The target is the replication protein A 70 kDa DNA-binding subunit of ants (Formicidae), possibly a single domain of it.

Target sequence: MYNLTEGALEKIMRDIDVPNPVLQVLSYKKLPRNANKDGSGNDRFRLLISDGQKLNSFTMLSAQLNDLITKNILNDYAICEITKYFMSSVYNNGEYKRVMLILDMEVLVSGDQVGNKIGNPTNIEMKP

Starting nanobody, numbered sequentially: EVQLVESGGGLVQAGGSLRLSCVASGIGSSMDEMAWYRQPPGNERDWVATIAGEFTFYADSVKGRFTVSRDNAKNTLYLQMNSLEPEDTATYYCWDFFKDIWGQGTLVTVSS

Predicted starting complex, target first:
């Protein structure tokens, strides 16, 4: 049984370094494709992640990691070690949003083994 | 809005080198995560390399031969391709991950 790195998400949002946090991926959602494309692009995924205390829904999986989803290695409730990430500011609907971009990760426990959400995490406040 | 334009493709003999450029137009845009993909004739578009923040990532087939880099002052993404092989023949595209925007592509042909 793995323990989540509680408090990691608040630190990350405040630009405090948290090396290799262990987080739960509660779910993922495929984002819509740009309508002006011919359909030959990559899928993009947004993740709902938890550190056991807070949730962050403004997290994206870098596209070179998409095989984790398509091969069902990363699935709902999986426990993951995030080995590389950074925070980006993305312009959306007239404002900048802070987005956590996961660049590398290891699935430690399959979501099938975990089976549920750990703890009762609440939404994180989006402050710089 | 933001547009991406690739250049630098052409015909090269095996063992040769090329440098591709991808210029982003769209003043004030950040190139936080950019990638190179390639589409060999009659095949699917394949991932080549990603640059994001201070990190770079490469497909196994190009590791050690290709280098991705970025000049933020010029809004330009580069792909340095060394030791080219006929299997590297493809149309090369740059991709802006967050905006989901592709360039039009630049053709690289590697002759044996």
């Amino acid at each position: 049984m793995y323990n989540l790195t509680e408090g990691a998400l608040e630190k990350i949002m405040r630009d405090i370094d948290v090396p290799n946090p262990v987080l739960q991926v509660l779910s993922y959602k495929k984002l819509p494709r740009n309508a002006n494309k011919d359909g030959s692009g990559n899928d993009r995924f947004r993740l709902l992640i938890s550190d056991g205390q807070k949730l962050n829904s403004f997290t994206m999986l870098s596209a070179q990691l998409n095989d984790l989803i398509t091969k069902n290695i990363l699935n709902d409730y999986a426990i993951c070690e995030i080995t590389k990430y950074f925070m980006s500011s993305v312009y959306n609907n007239g404002e900048y949003k802070r987005v956590m971009l996961i660049l590398d990760m290891e699935v430690l426990v399959s979501g099938d083994q975990v089976g549920n959400k750990i703890g009762n995490p609440t939404n994180i406040e989006m402050k710089p | 809005e933001v547009q991406l334009v690739e250049s630098g493709g052409g015909l090269v003999q095996a063992g040769g080198s090329l440098r591709l450029s991808c210029v982003a137009s769209g003043i004030g845009s950040s190139m936080d995560e950019m990638a190179w993909y390639r589409q060999p004739p009659g095949n699917e578009r394949d991932w080549v390399a990603t640059i994001a923040g201070e990190f770079t990532f490469y497909a196994d087939s190009v590791k050690g031969r290709f280098t991705v880099s970025r000049d933020n002052a010029k809004n330009t993404l580069y792909l340095q391709m060394n030791s080219l092989e006929p299997e590297d023949t493809a149309t090369y595209y740059c991709w802006d991950f967050f905006k989901d925007i592709w360039g039009q592509g630049t053709l690289v042909t590697v002759s044996s």

Nothing here is measured: every structure and every effect on binding is a prediction.

The first mutant carries A52→F in the nanobody's CDR2 and is predicted to bind much more weakly. The small alanine lies against target L103, whereas with phenylalanine no reliable complex emerges. There is probably too little room for a ring. The starting design remains the template.

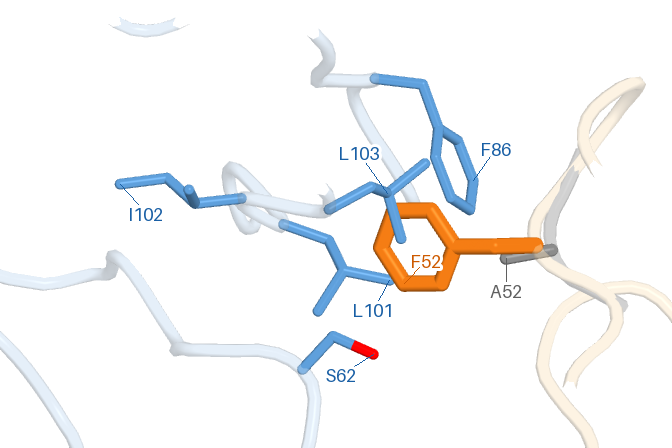
A52→F overlaid on the earlier pose near target F86, L101 and L103, with the old side chain gray, the new one orange and target residues blue. Each close-up shows one of several predicted models, with close polar atoms joined by dashes; the text goes by what most predictions agree on, which may be fewer bonds.

With F97→Y in CDR3, the predicted effect is strongly negative. The phenylalanine sits among target R44, M60, S62, A63 and L101, and its backbone hydrogen-bonds to R44. Tyrosine adds only a hydroxyl, yet the mutant cannot be placed with confidence, suggesting that this largely nonpolar site is particular about its occupant.

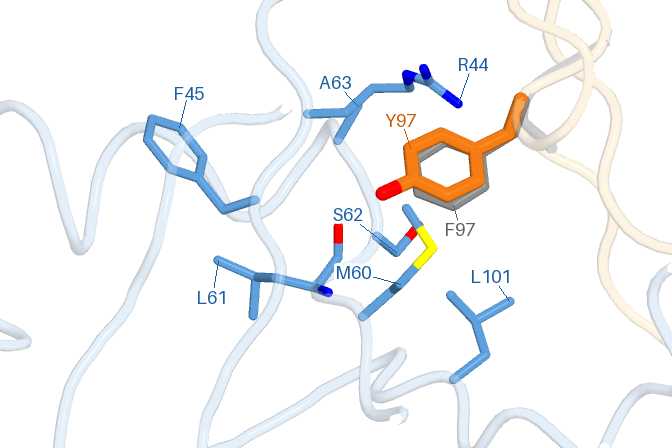
F97→Y overlaid on the earlier pose, among target R44, M60, S62, A63 and L101.

The CDR1 swap D32→G is predicted to improve binding greatly. Aspartate rests against target S88 and hydrogen-bonds to it, while glycine only grazes it. In CDR3, however, the backbones of K99 and D100 gain hydrogen bonds to target N34. Removing a charged side chain, or freeing the loop, may let the nanobody settle more closely. This mutant becomes the template.

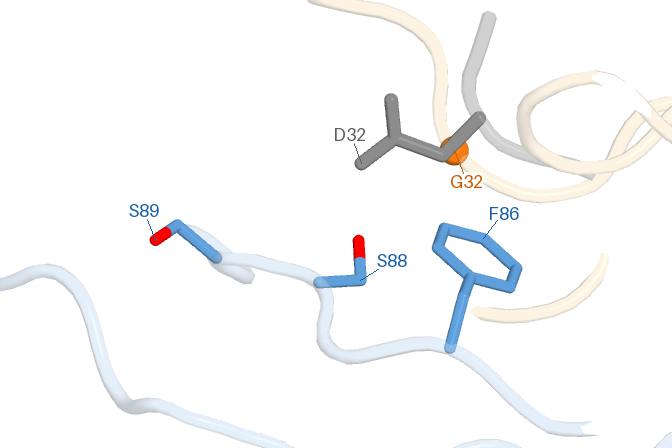
D32→G beside target F86, S88 and S89.

Combining F55→Y in CDR2 with D100→T and I101→N in CDR3 gives a mutant that ranks far lower. In the template, F55 lies against target K84 and L103, D100 hydrogen-bonds to target N34 and forms a salt bridge with R44, and I101 brushes N34. The mutant has no dependable binding mode. Losing the acid is a plausible cause, though the swaps cannot be separated.

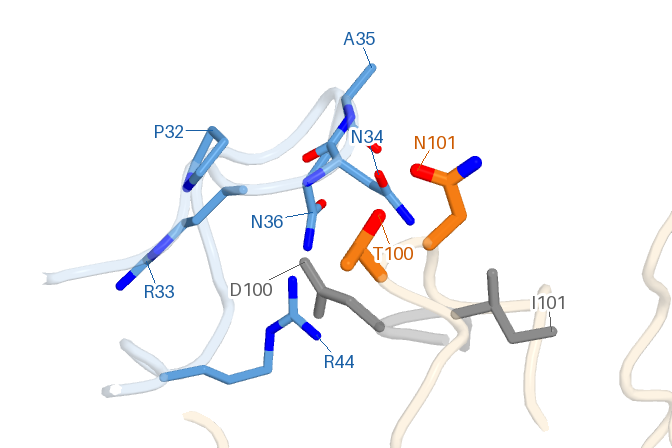
D100→T and I101→N overlaid on the earlier pose, near target N34 and R44.

Predicted binding is sharply reduced by F55→Y and F57→S in CDR2 together with F97→E. Both CDR2 rings normally cover target K84 and L103, with F57 also reaching Q64. Serine offers little such surface, and glutamate would bring a charge close to target M60 and L101. Either could explain why no trustworthy complex is found.

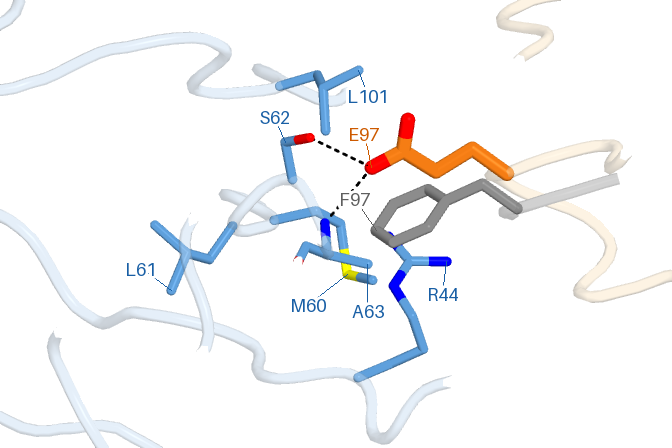
F97→E with target R44, M60, S62 and L101.

A mutant with G28→L and G32→D in CDR1, plus F97→L, is predicted to bind far more weakly. It docks differently: L97 leaves the site by target M60 for F86 and L103, with a backbone hydrogen bond to K84, while D32 pairs with target R44. L28 loses glycine's faint contact with target Y91 and Y96. The new salt bridge evidently does not compensate for the rearrangement.

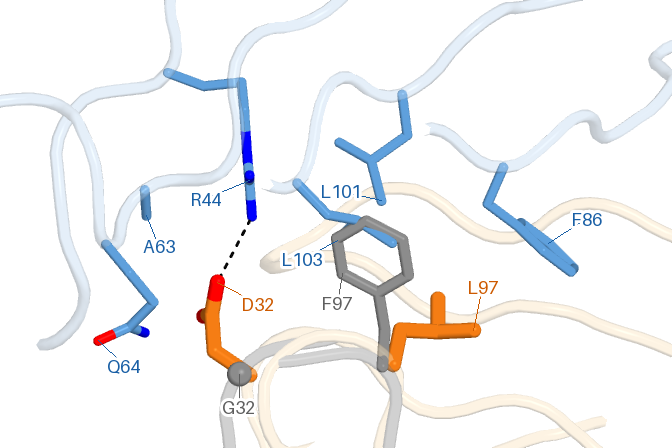
F97→L and G32→D, with the old binder overlaid on the new pose, near target R44, F86 and L103.

For S30→G in CDR1 with F57→A and F97→I, the predicted effect is heavily negative. S30 has no persistent contact to lose, but the other swaps remove rings that meet target L103 and M60, respectively. The pose becomes uncertain. Isoleucine is hydrophobic but branched, and may be a poor substitute for a flat ring.

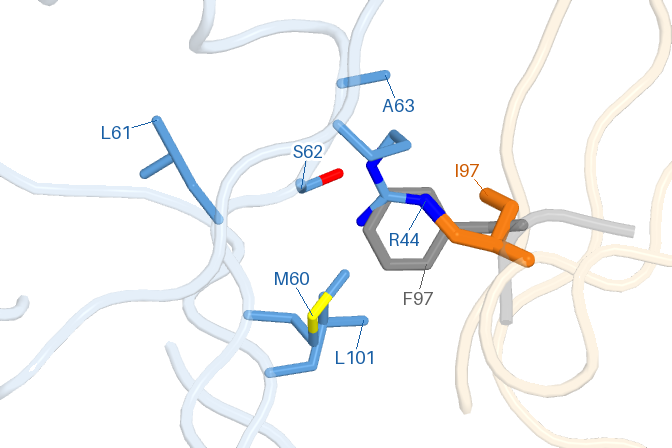
F97→I with target R44, M60, A63 and L101.

On its own, S29→D in CDR1 ranks lower. Serine has no stable contact with the target, and aspartate merely skims target Y96. The contacts do not explain the decline.

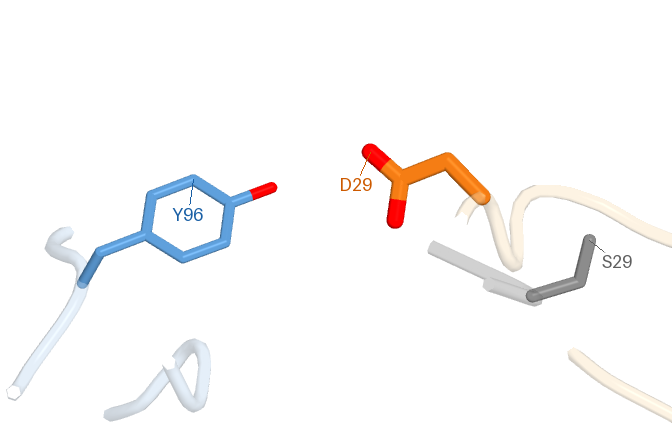
S29→D near target Y96, with the old binder overlaid on the new pose.

Together, F57→Y, W95→T and D100→Q are predicted to impair binding severely. W95, in CDR3, spreads across target N42, R44 and A63, a span threonine is unlikely to cover. Glutamine lacks the charge that D100 offers R44, and tyrosine adds a hydroxyl to the ring by target L103. No convincing complex results, and the blame cannot be assigned to one swap.

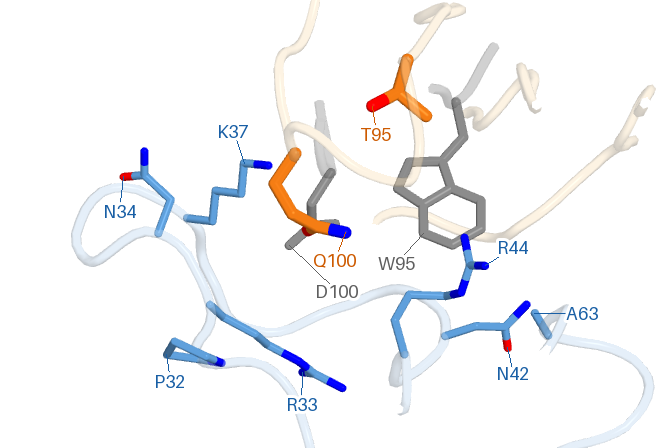
D100→Q and W95→T near target N34, N42, R44 and A63.

The single swap F55→M is predicted to bind more weakly. Methionine keeps the contact with target L103 but exchanges K84 for F86. Elsewhere, framework R45 loses a salt bridge with target D38, and the backbone of D100 loses its hydrogen bond to target N34. Hydrophobicity alone seems insufficient here, and contact with K84 may matter.

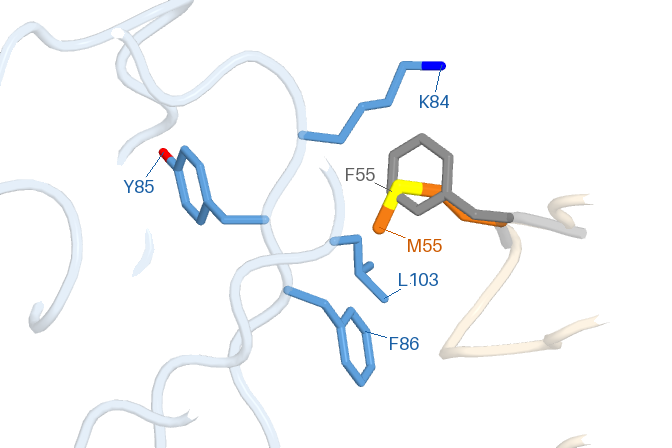
F55→M beside target K84, F86 and L103.

When F97→Y is made in the template containing G32, predicted binding is reduced. This time the complex holds: tyrosine keeps target R44, M60 and L101 and hydrogen-bonds to the backbone of L61, but gives up S62 and A63. Framework W102 gains contact with target K37, while R45 loses its salt bridge to target D38. The new hydrogen bond apparently does not repay the altered fit.

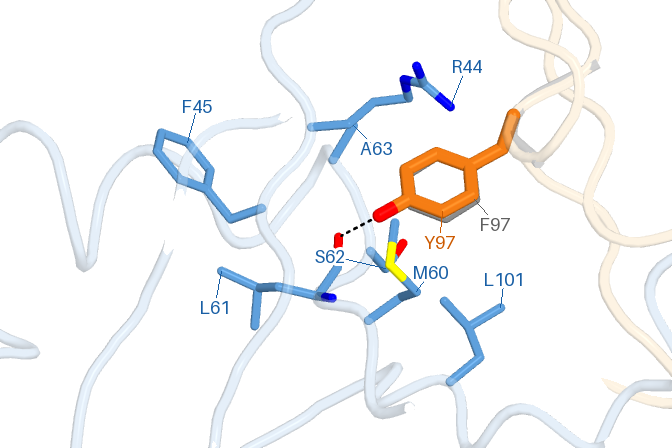
F97→Y among target R44, M60, L61, S62 and L101.

With K99→Y in CDR3, the mutant ranks much lower. The backbone hydrogen bond from K99 to target N34 disappears, and tyrosine makes only glancing contact with target N34, V90 and Y91. Framework Y37 also stops resting against target N42. The ring may disturb the loop without finding a surface of its own.

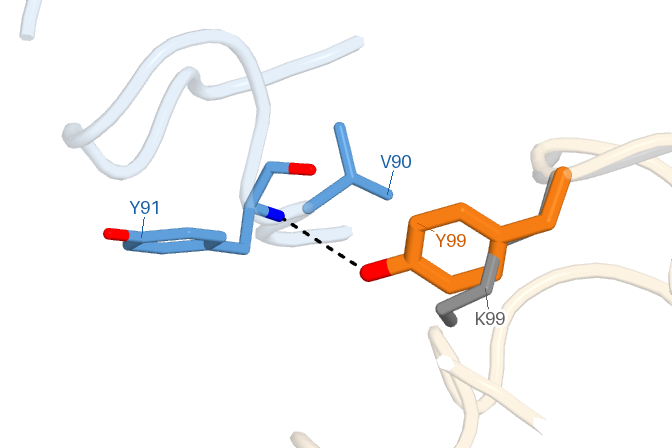
K99→Y near target V90 and Y91.

The swap D100→V is predicted to impair binding greatly. Valine can reproduce neither the salt bridge with target R44 nor a side-chain hydrogen bond to the backbone of N34, and the pose is no longer well defined. This lone swap supports a preference for aspartate, consistent with the threonine and glutamine mutants.

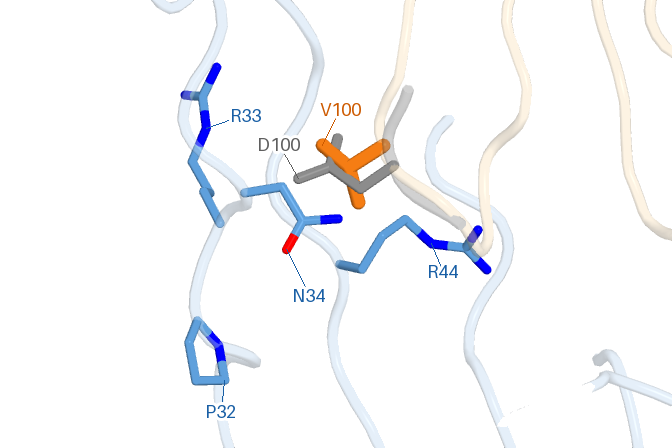
D100→V beside target R33, N34 and R44.

Predicted binding is greatly reduced with G28→S, G32→H and the CDR2 swap G53→Q. Histidine hydrogen-bonds to target S88, glutamine lies more fully against target F86, and W102 gains target N42. Against this, position 28 loses its light touch on target Y91 and Y96, and R45 its salt bridge to target D38. The glycines may provide room or backbone freedom worth more than the added contacts.

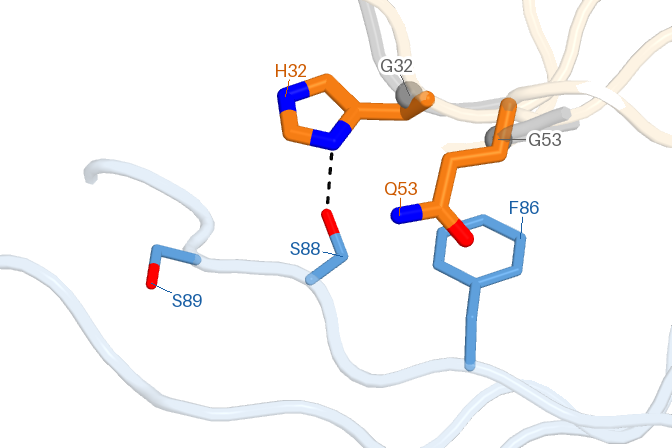
G32→H and G53→Q near target F86, S88 and S89.

The combination G32→L, F55→L and F57→E ranks far lower. It adds bulk near target S88 and removes both rings from target K84 and L103. Glutamate might in principle pair with K84, but no reliable pose is obtained to show this or to single out a cause.

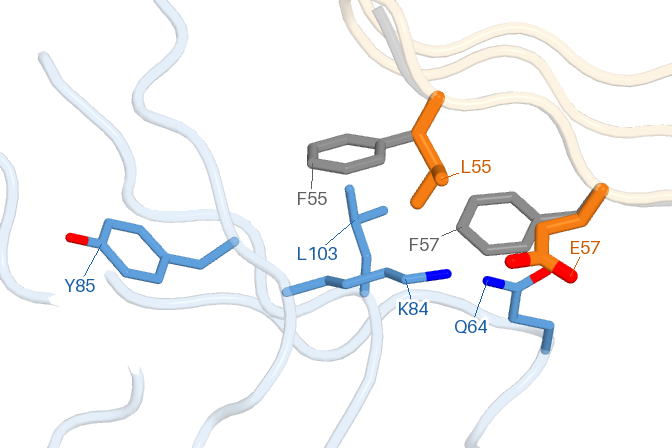
F55→L and F57→E overlaid on the earlier pose, near target Q64, K84 and L103.

For F55→P, F57→Y and K99→P, the predicted effect is strongly negative. The swaps alter both rings over target L103 and the residue whose backbone bonds to target N34, and the docking becomes uncertain. Proline restricts the backbone and lacks an amide hydrogen, so it could distort either loop.

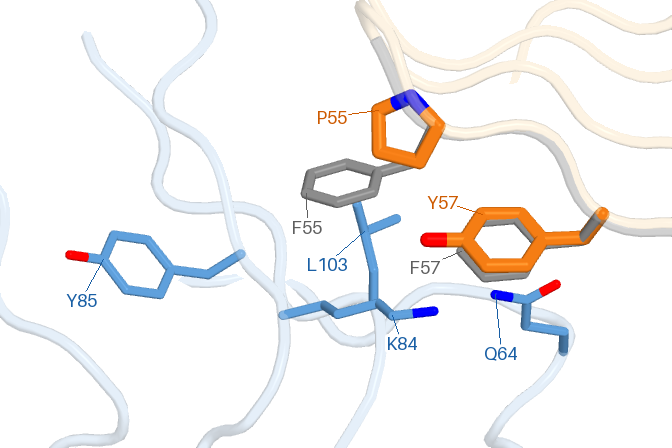
F57→Y and F55→P overlaid on the earlier pose, near target Q64, K84 and L103.

Alone, G28→T is predicted to impair binding. Glycine lightly touches target Y91 and Y96, and threonine retains only the marginal contact with Y96. So small a change explains little, though a need for glycine's flexibility would also fit the leucine and serine mutants.

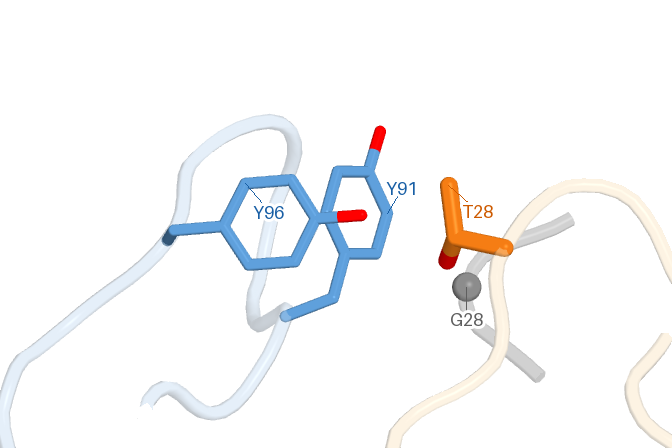
G28→T beside target Y91 and Y96.

A mutant carrying E33→Y in CDR1, F55→D and I101→V is predicted to bind more tightly. Tyrosine preserves glutamate's hydrogen bond to target S62 and contact with L101, while also lying against S62 and bonding to the backbone of A63. D55 keeps target K84 and L103 and adds a salt bridge to K84. V101, like isoleucine, just brushes target N34.

Elsewhere, K99 gains a hydrogen bond to the backbone of target Y91, and F97 loses contact with target S62. The added polar interactions plausibly explain the gain, but no swap is isolated. All three are carried into the new template.

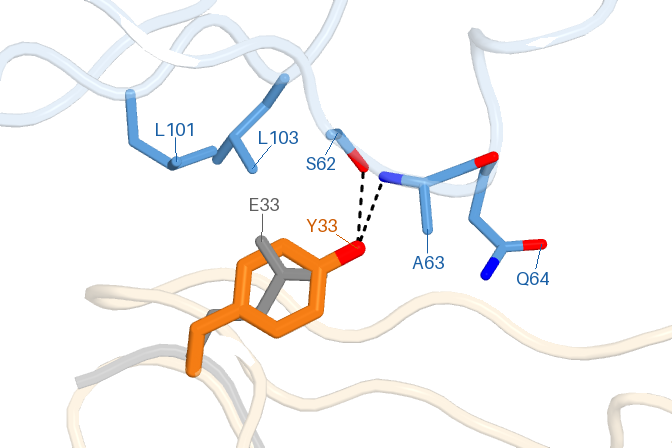
E33→Y among target S62, A63, Q64 and L101.

With G32→L, F57→S and F97→Y, the mutant ranks lower than this template. Leucine meets target S88, where glycine had only grazed F86, and Y97 again bonds to the backbone of target L61 while losing A63. S57 no longer reaches target L103, A52 loses L103 as well, and CDR3's F98 loses target M60 and S88. The thinner nonpolar contact probably outweighs the additions, and the template stands.

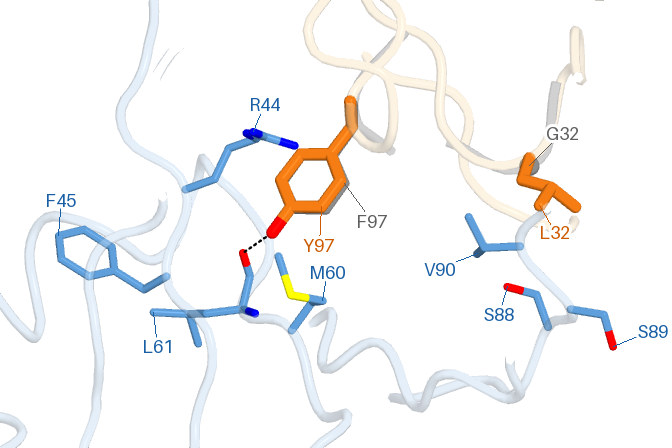
F97→Y and G32→L near target R44, M60, L61 and S88.

The best design overall carries D32→G, E33→Y, F55→D and I101→V. It ranks far higher than the start, and its interface is predicted with confidence.

Final sequence: EVQLVESGGGLVQAGGSLRLSCVASGIGSSMGYMAWYRQPPGNERDWVATIAGEDTFYADSVKGRFTVSRDNAKNTLYLQMNSLEPEDTATYYCWDFFKDVWGQGTLVTVSS

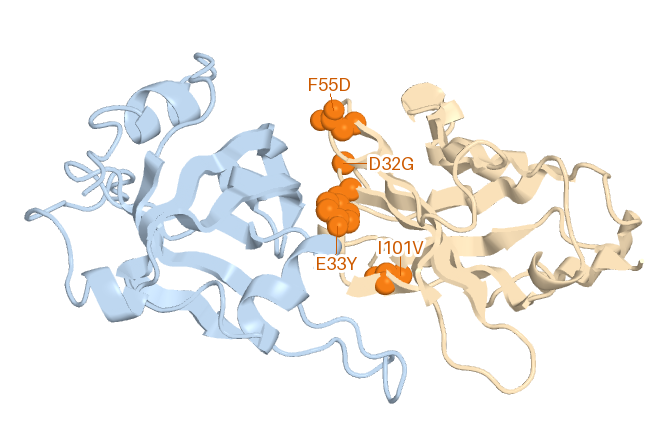
The final complex, with the target pale blue, the binder pale orange and side chains that differ from the start as orange spheres.

The predictions favor a binder anchored by an aromatic CDR3. F97 and F98 cover target M60 and L101, with F98 extending to S88, V90 and V99, and both hydrogen-bond to target R44 through their backbones. Position 97 does best as phenylalanine, even compared with tyrosine. W95 spans target N42, R44 and A63, supported by framework Y37 and W102 at target N42 and W47 at target Q64, although neither F98 nor these framework residues are varied. Beside target N34 and R44, the predictions favor aspartate at 100, with lysine kept at 99.

Around target L103, they favor a small residue at 52 and retaining phenylalanine at 57. Aspartate at 55, facing target K84, and tyrosine at 33, by target S62 and A63, are favored as part of a combination. Glycine is preferred at 32 and 28. The changes to avoid are bulk at 52, loss of the acid at 100, removal of the central rings, and side chains that gain a local hydrogen bond at the cost of the surrounding fit.